Designing an antibody Fv against the Hpr regulator

The target is the marR-type HTH domain of the transcriptional regulator Hpr from Bacillus licheniformis: ALLFSQRMAQLSKALWKSIEKDWQQWIKPYDLNINEHHILWIAYQLNGASISEIAKFGVMHVSTAFNFSKKLEERGYLEFSKKLNDKRNTYIQLTPKGEEVFLKILESYDPTRNAVLKGAQPLHQLYGKFPEIVEMMSIIRHIYG

We start from this Fv, numbered sequentially along each chain: VH: QVQLQESGPGLVKPSETLSLTCTVSGFSIILKKLHWVRQAPGKGLEWLGVIPTSVFSYYNTPFTSRLTISVDTSKNQFSLKLSSVTAADTAVYYCARGDQRPFDHWGQGTLVTVSS VL: EIVLTQSPDFQSVTPKEKVTITCRASQSVSKYLHWYQQKPDQSPKLLIKHATELESGIPSRFSGSGSGTDFTLTINSLEAEDAATYYCQQTYFNDFTFGQGTKLEIK

A model of the two together, with the target as the first chain:
């Protein structure tokens, strides 16, 4: 049990560090950090979100979600709002400028530079598909044994 | 040139499922804001929903017991399914693109009649 | 749900006159209110976006004003081709709604 837990932690850290590096490289030209870009992404996909949803789906503390959202608001990329029927939650949504920049960032993505996709190429060539999350965990286990 | 076109059966029996497809050309539907709107004869416009565009939306949509909106990116199509229909669901159904909020492009609409 | 109430529901107007249609939201929608024109047997057509911005290709006799809860569509010097039903729409958040419509007819 302990050895399995330790191996899972190491594999998860290795996978995240590879993703983190690729993500930072992708968004660097836009002067955004990963949390800021993730906030834009979540707000885009949900057509606006509460700060609680941002924290949950962005895997960050509520205070972090709020603080980075304030920075994005200062840049004109999002705005805060209150719903009349939900005064307990603070909501954010992308401005037209924020949506434009988010879509431009998506268009700039270069999958050929993604280390995780490069590591998954042998499985894609063998099975005709890229791995799902469970399959990605299986890949990491095969690599580190 | 952006175009949207609705297609599907024009007649659906009560209690059955209404199924429509919107075929899109002139742009890729990947990560776009695409919507369904309907209009009962002589009535106003009613927004039905937007396509799922999020990896986080593999959870179901708990608010709509009868409505499912789905995407087939390989065919550049998105679809509407409305279950357990009644005469109240008779309407012209439109698909539309809502870039940056307003619906700037609309399909021509297709009339669906719910009748025995 | 944000309810949009248009006024009037129906108006018969003389060509060349100024026409004003209002839309009132049950709560603030900021600038995220849009206006559409729909002629019989046609799809809606976007006229005004974000309360005040004229959509490309729309005649300059159309204009929009307002923010928050009170919005106005204005047609300066009505043309015969402007006979249609007009809708406001809010897209403030993730639950979009339309006004009930305003039908304009030519006298």

All structures and binding effects here come from computation rather than measurement.

Round one puts glutamate in place of VH Gly98, serine in place of VH Gln100, histidine in place of VH Arg101 and leucine in place of VL Asn94. The set is predicted to be tolerated, with no real gain, so the starting design remains the parent sequence. The Fv shifts, and the arginine's hydrogen bonds to target Gln93 and Leu94 give way to bonds from histidine and glutamate to target Asn47, apparently an even trade.

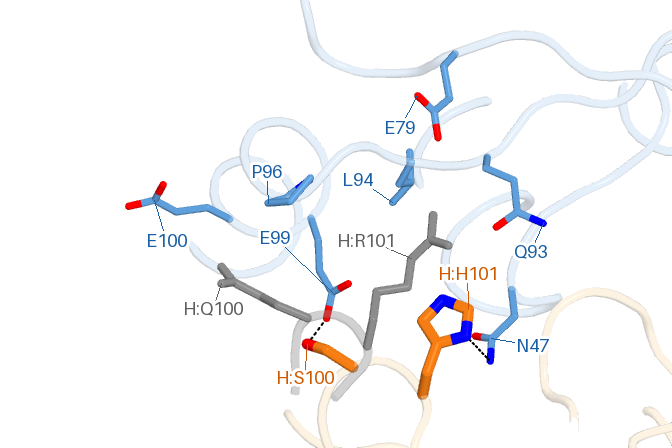
Serine and histidine (orange) in place of VH Gln100 and Arg101 (gray), with target Asn47, Gln93 and Glu99 (blue). Only one of the repeated predictions is pictured each time, with dashes for its possible hydrogen bonds; some don't hold up in repeat predictions, and the text doesn't count them.

Round two tries methionine in place of VH Lys33, threonine in place of VH Ser54, tyrosine in place of VH Phe56 and histidine in place of VL Tyr92. The predicted effect is slightly negative. Lysine hydrogen-bonds to target Asn47 and the Tyr44 backbone. Methionine cannot donate such bonds, and lies against target Gln45 and Leu46 in a shifted complex.

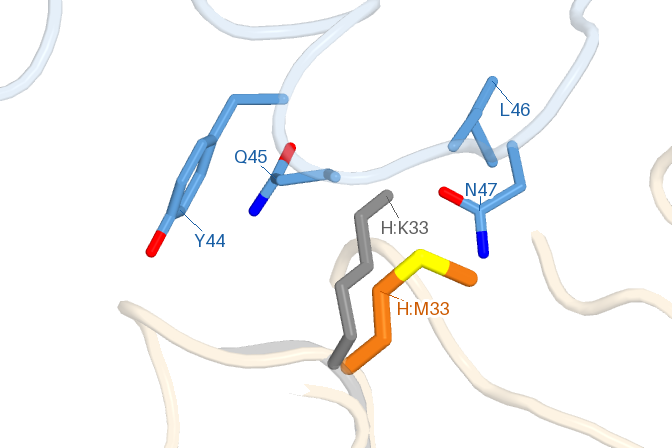
Methionine in place of VH Lys33, with target Tyr44 through Asn47.

Round three stays within VH: proline in place of Lys33, glycine in place of Val55, leucine in place of Gln100 and lysine in place of Arg101. This is predicted to impair binding severely. The complex cannot be modelled reliably, so contacts offer no explanation.

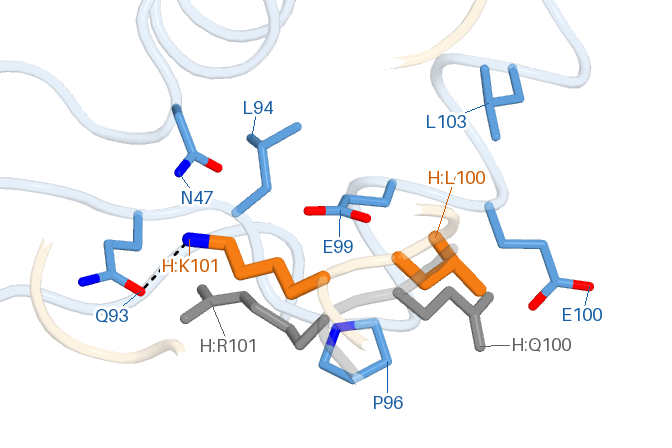
Leucine and lysine in place of VH Gln100 and Arg101, with target Gln93 and Glu99.

With arginine in place of VH Ser54 and valine in place of VL Asn94, round four is predicted to diminish binding. Arginine only grazes target Gln45, as serine does, while valine gives up most of asparagine's contact with target Asn47. The Fv moves, drawing VL Phe93 away from target Gly48 and Ala49.

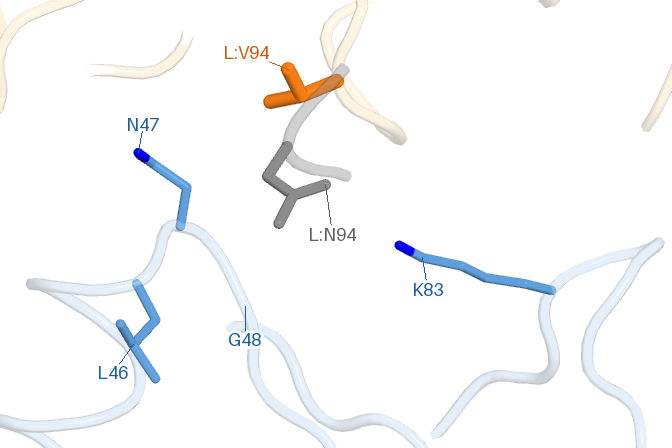
Valine in place of VL Asn94, with target Asn47 and Gly48.

Round five brings glutamine in place of VH Phe56, tyrosine in place of VL Gln27 and histidine in place of VL Phe93. The predicted effect is neutral, and the parent sequence stays. Histidine loses phenylalanine's broad contact around target Tyr91 and Gln93, but glutamine, leaving target Phe57, joins VH Val55 against target Leu46, which may compensate. Tyrosine keeps the contact with target Leu84.

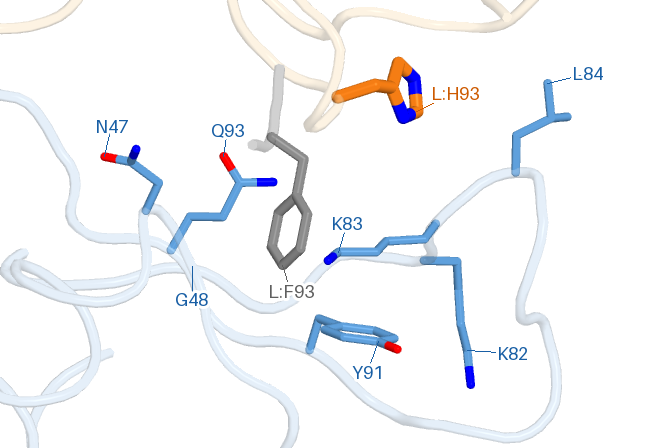
Histidine in place of VL Phe93, with target Lys83, Tyr91 and Gln93.

Next come valine in place of VH Lys33, leucine in place of VH Ser54, isoleucine in place of VL His50 and glutamate in place of VL Phe93. This design is far less likely to bind, by the model. Putting a charge where an aromatic ring nestles could be costly, but there is no dependable structure to confirm that.

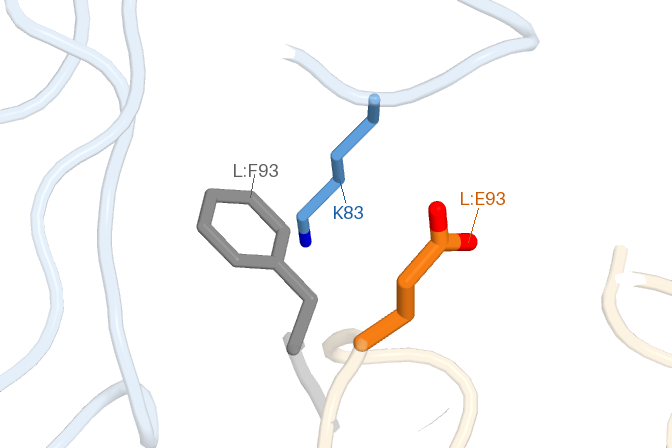
Glutamate in place of VL Phe93, with target Lys83.

Round seven pairs tyrosine in place of VL Gln27 with serine in place of VL Asn94, and is predicted to be very damaging. No trustworthy arrangement emerges to explain why. The same tyrosine is tolerated in round five, which casts suspicion on the serine or the combination.

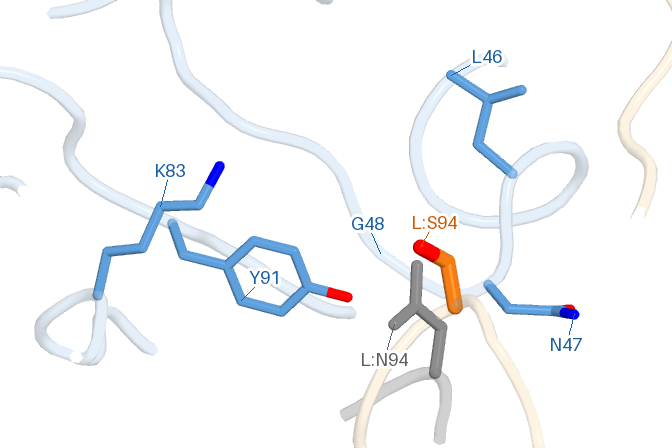
Serine in place of VL Asn94, with target Leu46, Asn47 and Gly48.

In round eight we have threonine in place of VH Val50, methionine in place of VL His50 and tyrosine in place of VL Asn94. Together they are predicted to impair binding. Tyrosine reaches beyond target Asn47 to Leu46, Gly48 and Tyr91, and hydrogen-bonds to Glu53. Yet methionine loses histidine's contact with target Pro96, and the shifted VH Leu31 loses its hold on target Tyr44 and Leu106. A local gain seems to be outweighed elsewhere.

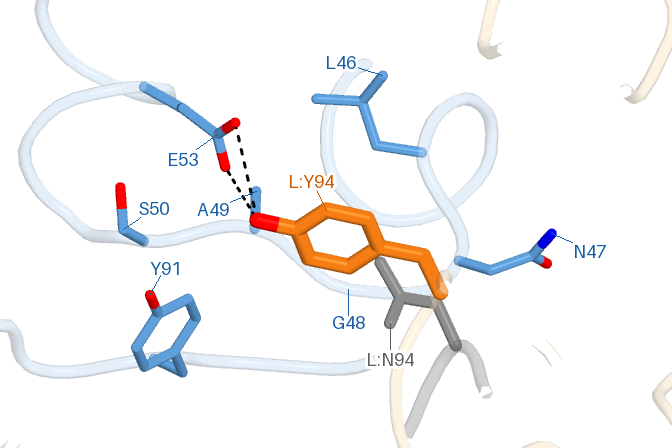
Tyrosine in place of VL Asn94, with target Asn47, Glu53 and Tyr91.

Round nine gives VH tyrosine in place of Lys32, alanine in place of Lys33, valine in place of Thr53 and glycine in place of Ser54. The predicted effect is strongly negative. Alanine cannot reproduce lysine's hydrogen bonds to target Tyr44 and Asn47, though the modelled complex is too uncertain to assign a cause.

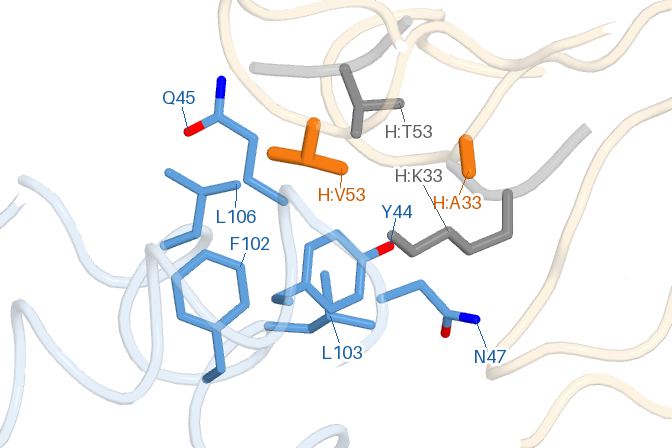
Alanine and valine in place of VH Lys33 and Thr53, with target Tyr44, Gln45 and Asn47.

Round ten gives VH serine in place of Pro52, valine in place of Phe56 and leucine in place of Gln100. This is predicted to improve binding, and becomes the parent sequence. Where proline makes no lasting contact, serine hydrogen-bonds to the target Gln45 backbone. Leucine extends glutamine's contact with target Glu99 along the helix to Glu100 and Leu103; even charged residues offer carbon chains for a nonpolar neighbour. Valine lets go of target Phe57, which suggests that contact is dispensable.

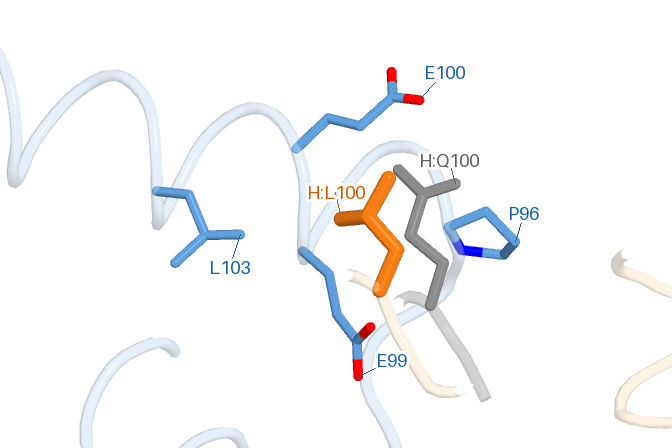
Leucine in place of VH Gln100, with target Glu99, Glu100 and Leu103.

Round eleven adds tyrosine in place of VH Lys32, lysine in place of VH Arg101 and leucine in place of VL Phe93. The result is less likely to bind, by the model. Lysine keeps arginine's hydrogen bond to target Gln93 but not its salt bridge to Glu99, which passes to VH Lys33. Leucine misses target Gly48 and Tyr91, and VH Ser52 loses its bond to the target Gln45 backbone.

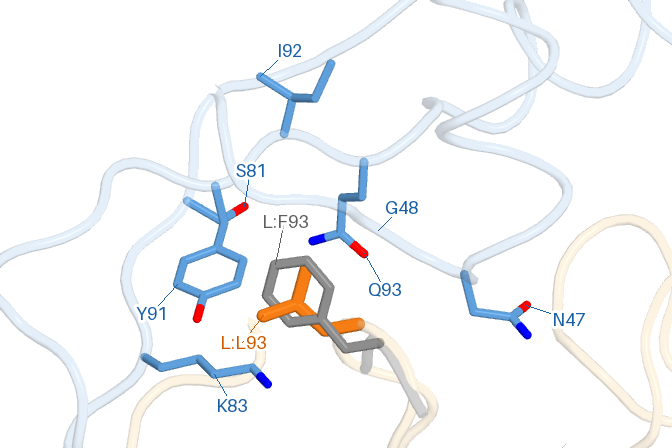
Leucine in place of VL Phe93, with target Lys83, Tyr91 and Gln93.

Round twelve, in VH, puts isoleucine in place of Leu31, proline in place of Lys33 and lysine in place of Arg101. These substitutions are predicted to diminish binding sharply. Proline still touches target Tyr44, but the former hydrogen bonds from that position go, as does arginine's salt bridge. The Fv repositions, and VH Ser52 again loses its backbone partner.

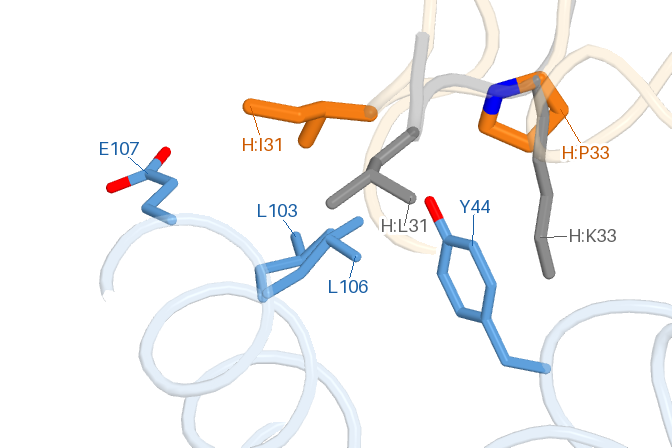
Isoleucine and proline in place of VH Leu31 and Lys33, with target Tyr44 and Leu106.

Round thirteen combines isoleucine in place of VH Leu31 with glutamine in place of VH Gly98. The pair is predicted to be advantageous, and both are carried forward. Isoleucine keeps the backbone hydrogen bond to target Tyr44 and the nonpolar contact with Leu106, while glutamine merely brushes target Asn47. These contacts explain little. The benefit may be indirect, since VH Arg101 gains a salt bridge to target Glu79 and the VH Leu100 backbone bonds to target Glu99.

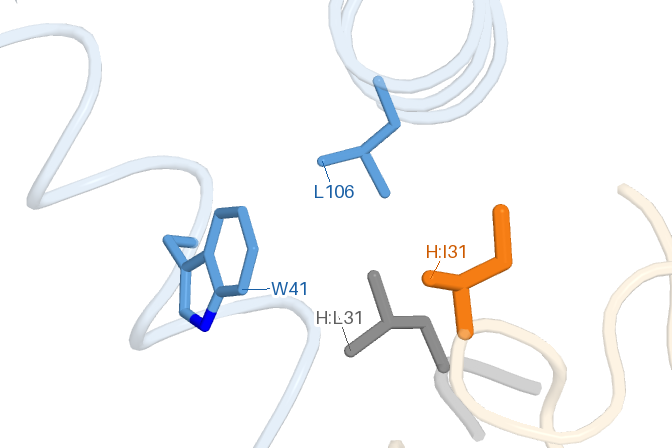
Isoleucine in place of VH Leu31, with target Trp41 and Leu106.

Now take proline in place of VH Lys33, serine in place of VH Thr53 and asparagine in place of VL Tyr92. The predicted effect is mildly negative. Proline forfeits lysine's bonds to target Tyr44 and Asn47, and serine, lacking threonine's methyl group, keeps target Gln45 but loses Tyr44. A looser grip on that ring is a plausible cause.

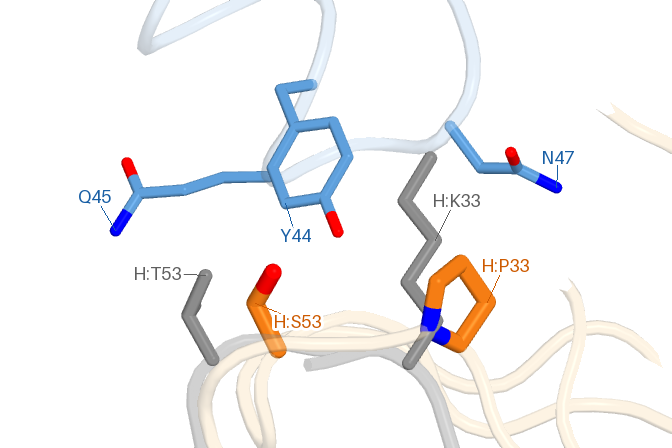
Proline and serine in place of VH Lys33 and Thr53, with target Tyr44, Gln45 and Asn47.

Round fifteen gives VH leucine in place of Ile31, proline in place of Ser52, phenylalanine in place of Val56 and glycine in place of Gln98. Restoring these starting residues is predicted to be highly damaging. As the Fv shifts, the restored leucine disengages from target Tyr44 and Leu106, and proline cannot supply serine's hydrogen bond. Only VH Leu100 still differs from the start, so it apparently cannot sustain the gains alone.

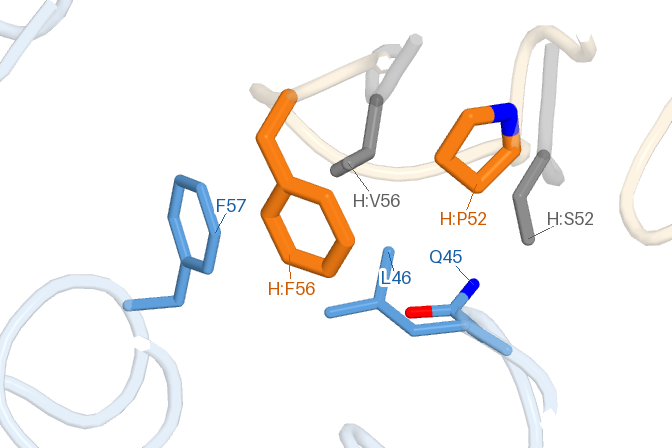
Proline and phenylalanine in place of VH Ser52 and Val56, with target Gln45, Leu46 and Phe57.

Round sixteen tries proline in place of VH Lys33, asparagine in place of VH Asp99, lysine in place of VH Arg101 and leucine in place of VL Phe93. The set is predicted to boost binding, and becomes the parent sequence. Asparagine removes a negative charge beside target Glu99. Lysine trades the salt bridge with target Glu79 for a hydrogen bond to Gln93, and leucine settles against target Ser81, Tyr91 and Gln93. Proline makes little contact, but VH Gln98 now bonds to target Asn47. The other substitutions all appear in earlier setbacks, so charge relief by asparagine is an attractive explanation, though never tested alone.

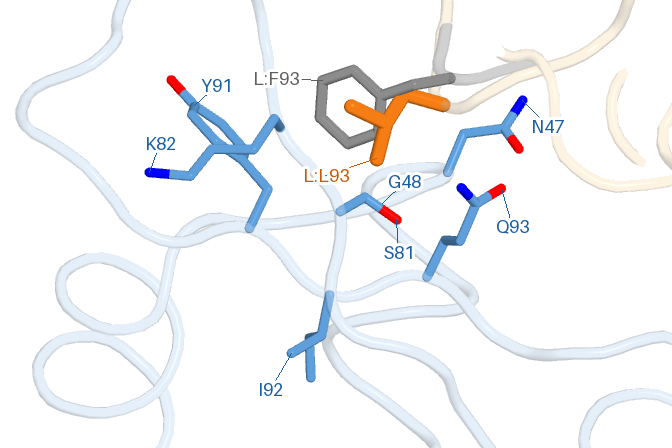
Leucine in place of VL Phe93, with target Ser81, Tyr91 and Gln93.

With leucine in place of VH Thr53 and glycine in place of VH Ser54, round seventeen is predicted to impair binding slightly. Leucine spreads from target Tyr44 onto Trp41 and Gln45, while glycine, like serine, makes no lasting contact. However, VH Val56 leaves target Leu46 and VH Leu100 loses its backbone bond to target Glu99, perhaps outweighing the extra packing.

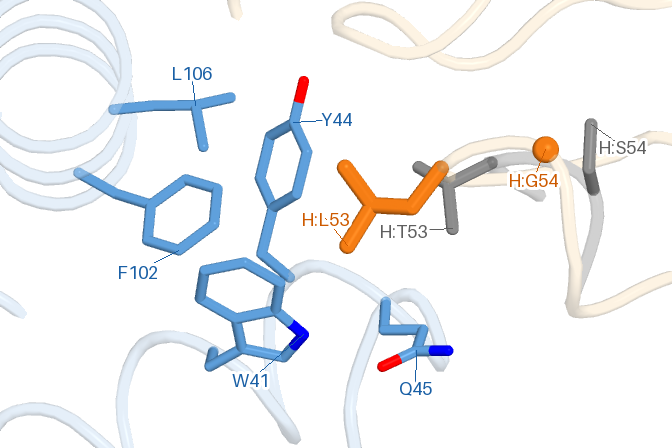
Leucine and glycine in place of VH Thr53 and Ser54, with target Trp41, Tyr44 and Gln45.

Round eighteen puts valine in place of VH Tyr58 and tyrosine in place of VH Gln98. The predicted effect is negative. Valine still touches target Leu46 but has no hydroxyl to bond with its backbone. The new tyrosine bonds to target Glu99 instead of Asn47, and VH Ile31 and Ser52 lose their hydrogen bonds to the same stretch of target, at Tyr44 and Gln45.

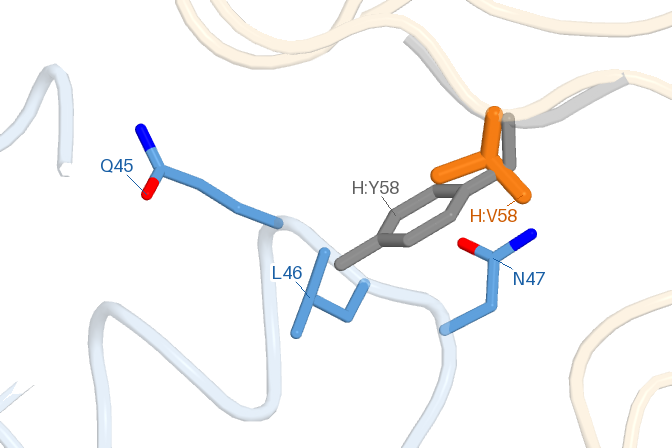
Valine in place of VH Tyr58, with target Gln45, Leu46 and Asn47.

The best design comes from round sixteen, is confidently modelled, and is predicted to bind far better than the start: VH: QVQLQESGPGLVKPSETLSLTCTVSGFSIIIKPLHWVRQAPGKGLEWLGVISTSVVSYYNTPFTSRLTISVDTSKNQFSLKLSSVTAADTAVYYCARQNLKPFDHWGQGTLVTVSS VL: EIVLTQSPDFQSVTPKEKVTITCRASQSVSKYLHWYQQKPDQSPKLLIKHATELESGIPSRFSGSGSGTDFTLTINSLEAEDAATYYCQQTYLNDFTFGQGTKLEIK

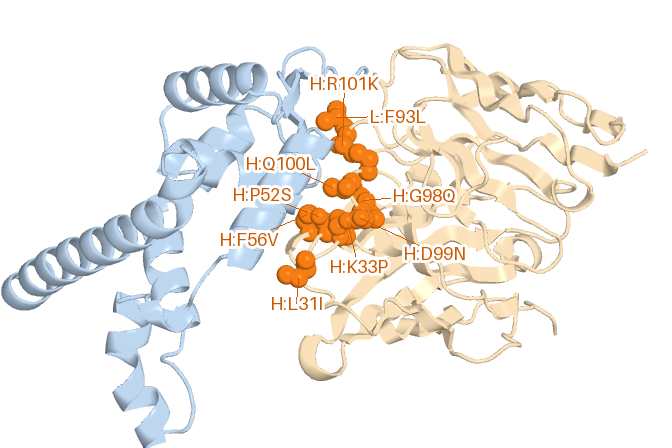
The whole final complex, with the target pale blue, the binder pale orange and side chains that differ from the start as orange spheres.

So what does this target want? The predictions favor hydrogen bonds along target Tyr44 to Asn47, supplied by the backbone of VH Ile31, a small hydroxyl side chain at VH Ser52, an aromatic hydroxyl at VH Tyr58 and an amide at VH Gln98. Around these they favor modest packing groups: VH Ile31 on target Leu106, VH Thr53 on target Tyr44, VH Val56 on target Leu46 and VH Leu100 along target Glu99 and Glu100.

On the target's strands, they favor a long hydrogen-bond donor, VH Lys101, for target Gln93 and the Leu94 backbone, a nonpolar VL Leu93 against target Tyr91, and the hydroxyls of VL Ser30 and Tyr32 for target Glu79. Nearby, the VL His50 ring rests on target Pro96.

The predictions lean against an acidic residue at VH position 99, and against added bulk that gains local contact while established hydrogen bonds are lost. These preferences are inferred from grouped substitutions, and context matters: replacing VH Lys33 accompanies a predicted gain only when the charge clash is removed and VH Gln98 takes over the bond to target Asn47.